# Mutating a minibinder against a bacterial sulfurtransferase

Target, a bacterial sulfurtransferase: MTDHPLDTKGLQCPLPVLRARKAIRAIAIGETLTVEATDPGARKDFPAFCEATGNRLLSVGEQDGILRFVIERTA

Starting binder: SAAARAHDRAVAAEFLESGDVLGEVELLGRMALKSDRPRSLLAVLIEASAALPRSSGERREAARRIRDHNGRLPERHRDDRRELGDRIEAVLR

Structure prediction before any mutation:
Amino acid sequence: MTDHPLDTKGLQCPLPVLRARKAIRAIAIGETLTVEATDPGARKDFPAFCEATGNRLLSVGEQDGILRFVIERTA
Amino acid sequence: SAAARAHDRAVAAEFLESGDVLGEVELLGRMALKSDRPRSLLAVLIEASAALPRSSGERREAARRIRDHNGRLPERHRDDRRELGDRIEAVLR
């Protein structure tokens, strides 16, 4: 299983989601995208993104103000 | 404001390089309905549609889809719904 990092630290809504949309389309089904974000809005935006795009949110984490979302491409 | 629209237009320009404006409007419009801050995403989609050629059927269709999503915004966002609605209608003219 291949993971692809995506750095969106310092970016504000809607940029993290837009960048993740572009990135998730470029990886294979079954691979993961690990997004780092600092925009508090990402907490709701990435679950909504996964639901809307049909991809799976595997984990949500936060350390030192950095949010981390691990998303599996399933669609 | 003019500054906010310029920012949204710049973000939209990067987004339009994907080439699938209608598909992105549909997916990201649905996401916006579940967001605490739907205005930010819808505003970028509006600018993306406005950047399409005025005679383009794709422009009109994108704007109509954005209008549909905007109309579904819950009452807590009614001021944004109203403001964005005016902007969407300007694209449709």

All structures and outcomes here are computed predictions, not measurements, and real binding may differ.

## Step 1: A43Y

The model predicts that A43Y leaves the interface about as strong as before. This position in binder helix 3 makes no steady target contact as alanine or tyrosine, although contacts shift elsewhere. The starting design remains the incumbent, the best so far.

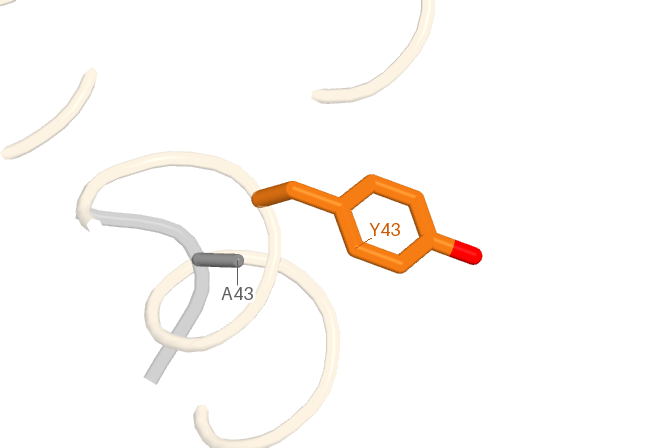
A43Y, with the old side chain gray and the new one orange; target residues, blue in close-ups, are too distant to appear here. Throughout, dashed lines are the polar contacts of just the one model drawn; some don't hold up in repeat predictions, and the text doesn't count them.

## Step 2: E24Q

For complex formation, the predicted consequence of E24Q is a gain. In binder helix 2, glutamate forms salt bridges with target R21 and R25. Glutamine gives these up, still rests against R21 and adds target L18, while binder H7 gains contacts with target Q12, C13 and L15. Packing may matter more here than charge. E24Q is carried forward.

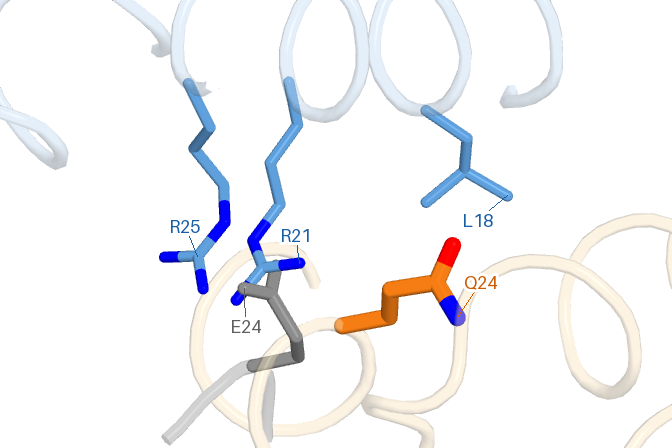
E24Q beside target L18, R21 and R25.

## Step 3: G23W

With G23W, predicted affinity falls far below the incumbent's. The helix 2 glycine only grazes target R21, whereas tryptophan lies against it. The added contact does not explain the loss, though so large a ring may be hard to accommodate. Glycine stays.

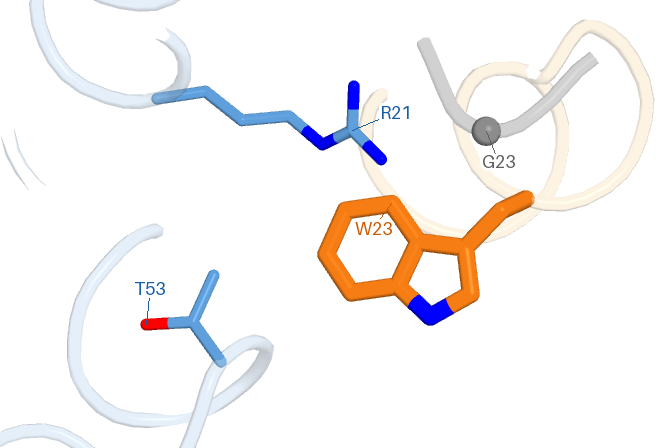
G23W with target R21 and T53.

## Step 4: Q24I

In the model, Q24I strengthens the interface. Both side chains touch target L18 and R21, but isoleucine replaces a polar amide with hydrocarbon, which plausibly suits the leucine and the aliphatic stem of the arginine. The I24 variant becomes the incumbent.

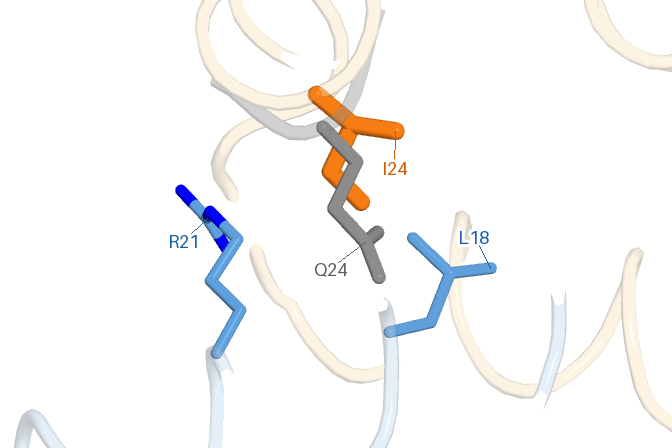
Q24I next to target L18 and R21.

## Step 5: H7F

H7F brings a computed gain in complex formation. In binder helix 1, histidine contacts target Q12 and L15 and hydrogen bonds to the backbone of target C13. Phenylalanine loses that bond but keeps the packing, suggesting that a less polar ring serves this patch better. F7 joins I24 in the incumbent.

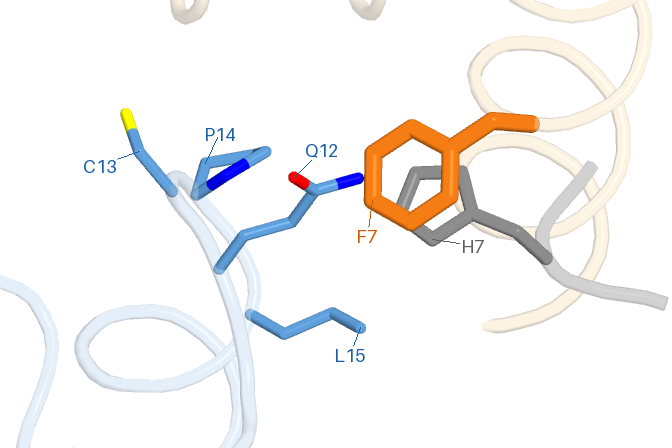
H7F with target Q12, C13, P14 and L15, the old binder overlaid on the new pose.

## Step 6: S40P

For the S40P variant, expected affinity stays about level. Serine in binder helix 3 sits against target C13, and proline does the same, so the hydroxyl appears dispensable. The incumbent keeps S40.

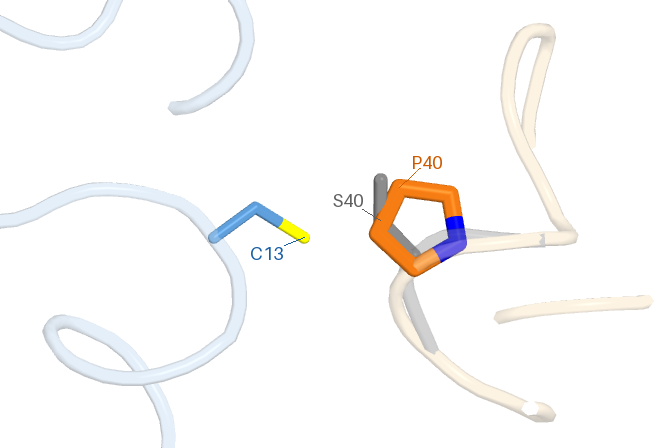
S40P beside target C13.

## Step 7: I24D

The model has I24D weakening the interface severely. Isoleucine's packing against target R21 gives way to a salt bridge with the same residue. As with the original glutamate, pairing charges seems a poor substitute for nonpolar contact, perhaps because a carboxylate is costly to strip of water. I24 stays.

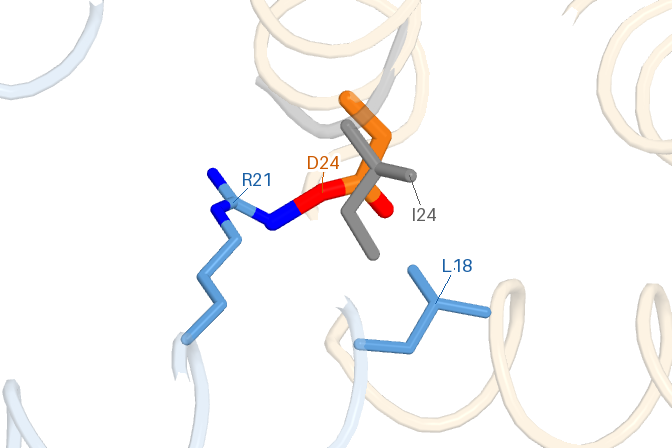
I24D with target L18 and R21.

## Step 8: F7Y

F7Y makes little difference to predicted complex formation. Phenylalanine's packing against target Q12 and L15 is exchanged for a hydrogen bond to the Q12 backbone, and binder V11 picks up target P14. These changes may offset one another, and F7 is retained.

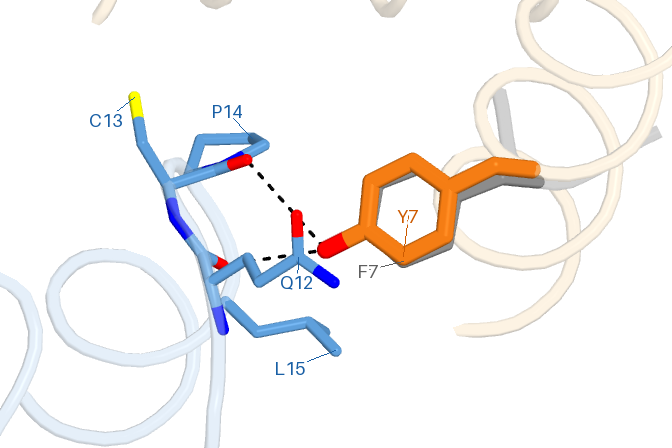
F7Y near target Q12, C13, P14 and L15.

## Step 9: L27H

Computed affinity drops steeply with L27H. The helix 2 leucine lies against target R21 and F49. Histidine keeps touching R21, hydrogen bonds to it and reaches target T53, but loses F49. New contacts here and elsewhere apparently cannot replace that hydrophobic pairing, so leucine stays.

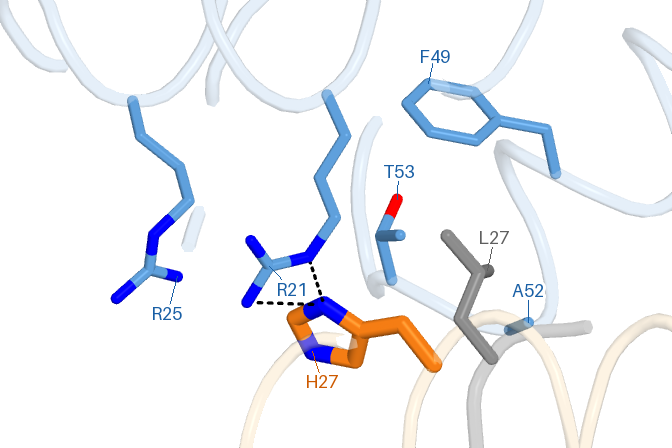
L27H among target R21, R25, F49, A52 and T53.

## Step 10: R37Y

According to the model, R37Y leaves the strength of the interface essentially intact. This binder loop arginine forms salt bridges with target D39 and D45, while tyrosine rests on target P40 and G41. The charge seems replaceable, but the incumbent is unchanged.

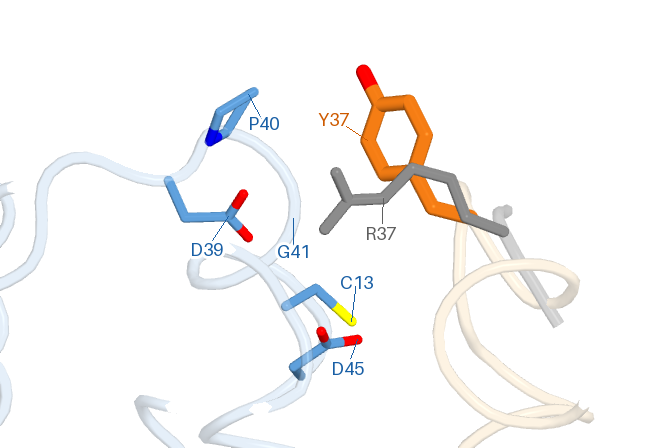
R37Y with target C13, D39, P40, G41 and D45.

## Step 11: D20Y

The expected effect of D20Y on complex formation is a loss. From a binder loop, aspartate pairs with target R21 and R25, whereas tyrosine merely brushes R21. Unlike position 24, this site appears to reward a negative charge facing the arginines. D20 is kept.

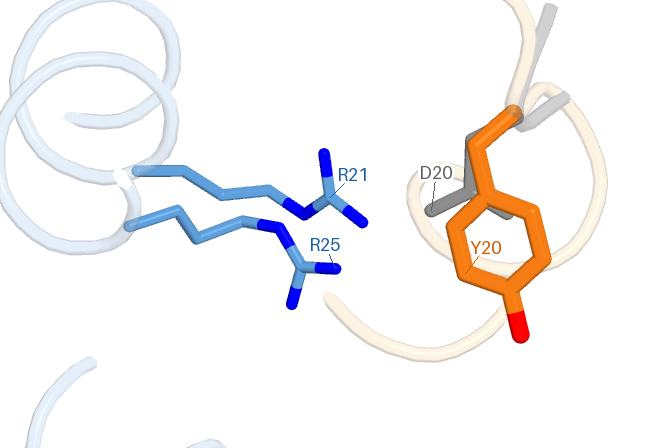
D20Y beside target R21 and R25.

## Step 12: F7T

Relative to the incumbent, F7T lowers predicted affinity. Phenylalanine reaches target Q12 and L15, but threonine holds no lasting target contact, probably because it is too short to span the gap. F7 stays.

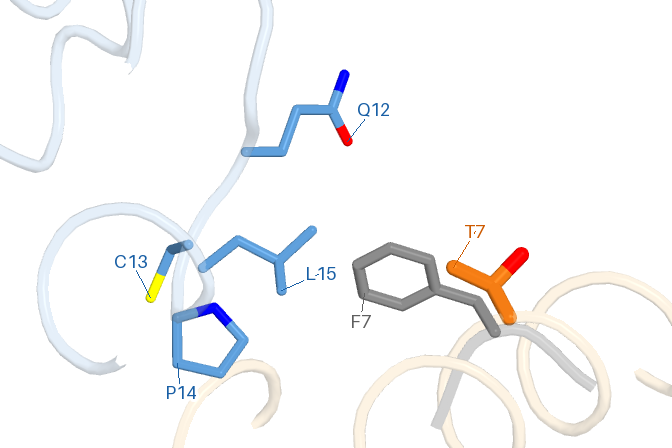
F7T with target Q12, C13, P14 and L15.

## Step 13: R37T

The modelled interface is much weaker with R37T. The salt bridges to target D39 and D45 disappear, and threonine finds no stable partner. Tyrosine loses the same bridges without penalty, so threonine's short, branched shape is a likelier cause than lost charge alone. R37 remains.

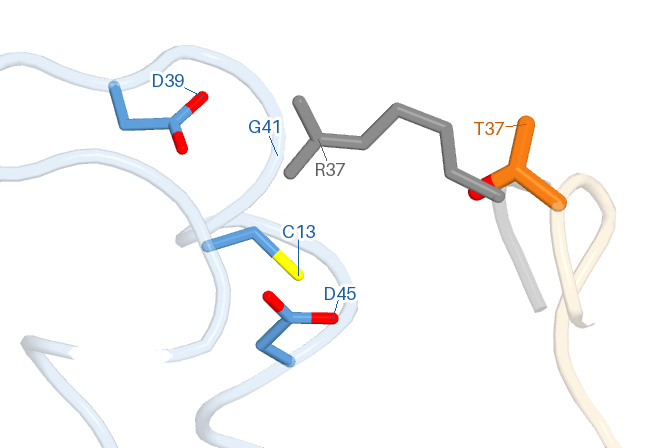
R37T near target C13, D39, G41 and D45.

## Step 14: I24A

For I24A, the computed result is a large loss in complex formation. Isoleucine presses against target R21, which alanine scarcely reaches. Being nonpolar is apparently not enough at this position without the bulk to fill the space. I24 is retained.

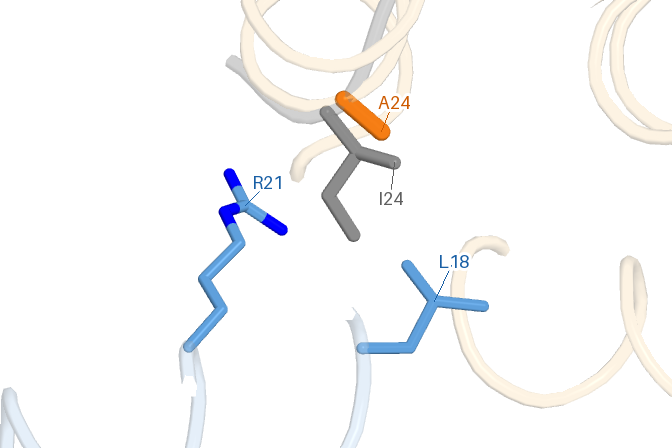
I24A beside target L18 and R21.

## Step 15: D8N

Predicted affinity declines with D8N. Neither side chain at this helix 1 position steadily touches the target. Elsewhere, binder S40 loses target C13 and binder F7 gains target P14, but these shifts do not clearly explain the result. D8 stays.

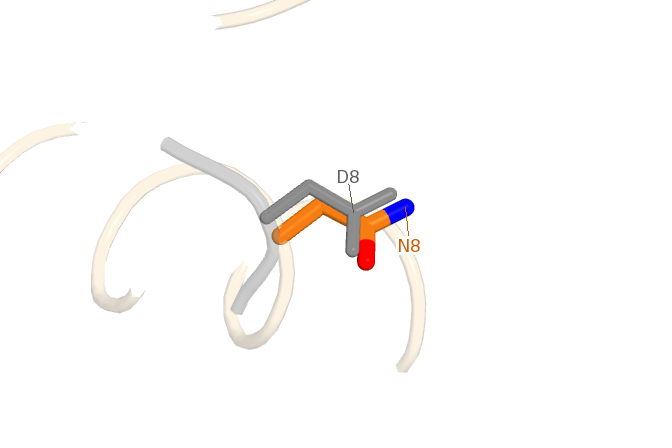
D8N, with no target residue near enough to draw.

## Step 16: F15I

The model finds a stronger interface with F15I. Both residues contact target L18 from binder helix 1. With isoleucine, binder V11 gains target P14, while binder D20 loses its salt bridge to target R25. The smaller side chain may let the helix settle more snugly. I15 enters the incumbent.

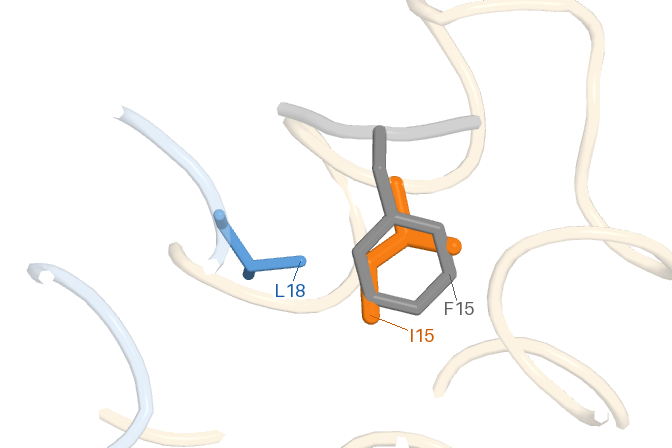
F15I next to target L18.

## Step 17: F7Y

In the I15 background, F7Y has no clear consequence for predicted complex formation. Tyrosine now preserves phenylalanine's packing against target Q12 and L15 and adds hydrogen bonds to the backbone of target Q12 and C13. The ring, rather than the hydroxyl, seems to do the work. F7 is kept.

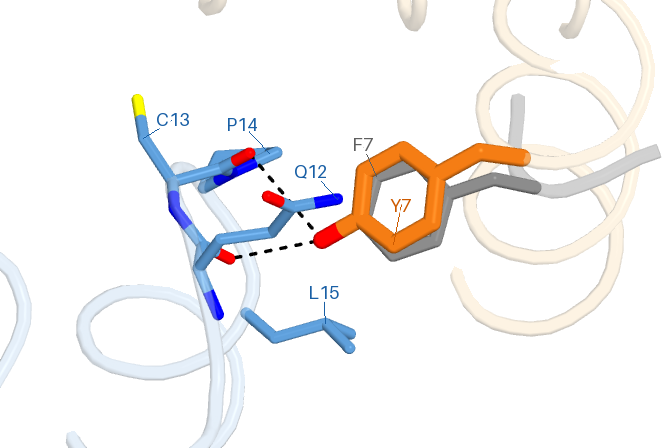
F7Y alongside target Q12, C13, P14 and L15.

## Step 18: R37M

Expected affinity holds roughly level with R37M. Arginine's salt bridge to target D39 is lost, and methionine makes no persistent target contact. Threonine makes none either, so contacts do not explain their different outcomes; the loop may prefer a longer side chain without a branch near the backbone. R37 stays.

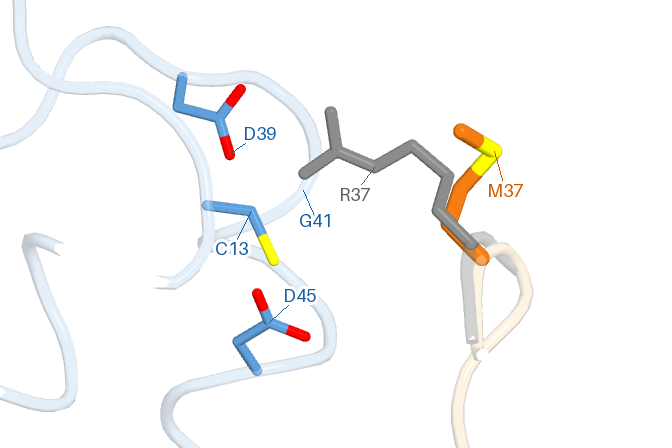
R37M with target C13, D39, G41 and D45.

## Step 19: S49V

S49V leaves the modelled interface about as strong as the incumbent's. Neither serine nor valine consistently engages the target from this helix 3 position, which fits the neutral result. The mutation is not carried forward.

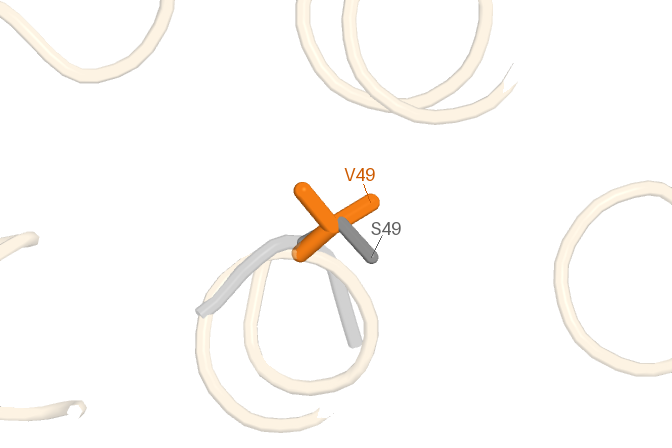
S49V, with no target residue close enough to show.

## The H7F/F15I/E24I design

The best design overall carries H7F/F15I/E24I, with position 24 reached by way of glutamine. It is predicted to bind far better than the starting design, and its interface is modelled with confidence.

Final binder: SAAARAFDRAVAAEILESGDVLGIVELLGRMALKSDRPRSLLAVLIEASAALPRSSGERREAARRIRDHNGRLPERHRDDRRELGDRIEAVLR

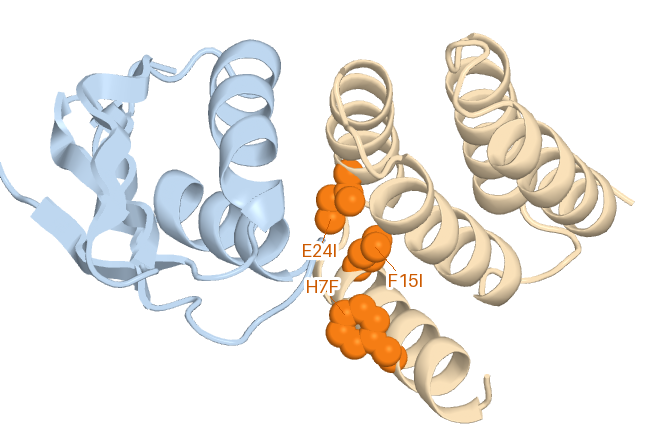
The final complex, with the target pale blue, the binder pale orange and the H7F/F15I/E24I side chains as orange spheres.

## What this target wants from a binder

The predictions favor nonpolar packing across target P14, L15, L18, R21 and F49. Binder position 7 does best with phenylalanine or tyrosine against target Q12 and L15, and position 15 with isoleucine rather than phenylalanine against target L18. Position 24 favors isoleucine against target L18 and R21, and position 27 leucine against target R21 and F49. Binder V11, L28, M31, L41 and V44 extend this surface in the model, although no mutation tests them.

Charge is favored selectively. Binder D20 appears to be a useful partner for target R21, whereas position 37 accepts arginine, tyrosine or methionine. Untested salt bridges link binder E14, K34 and D36 to target R19, E51 and K44, respectively.

The predictions argue most strongly against aspartate or alanine at binder position 24, tryptophan at 23, histidine at 27 and threonine at 37, and they also disfavor F7T, D8N and D20Y. Across these variants, a well-fitted hydrophobic side chain is generally expected to do more for binding than an added hydrogen bond or salt bridge.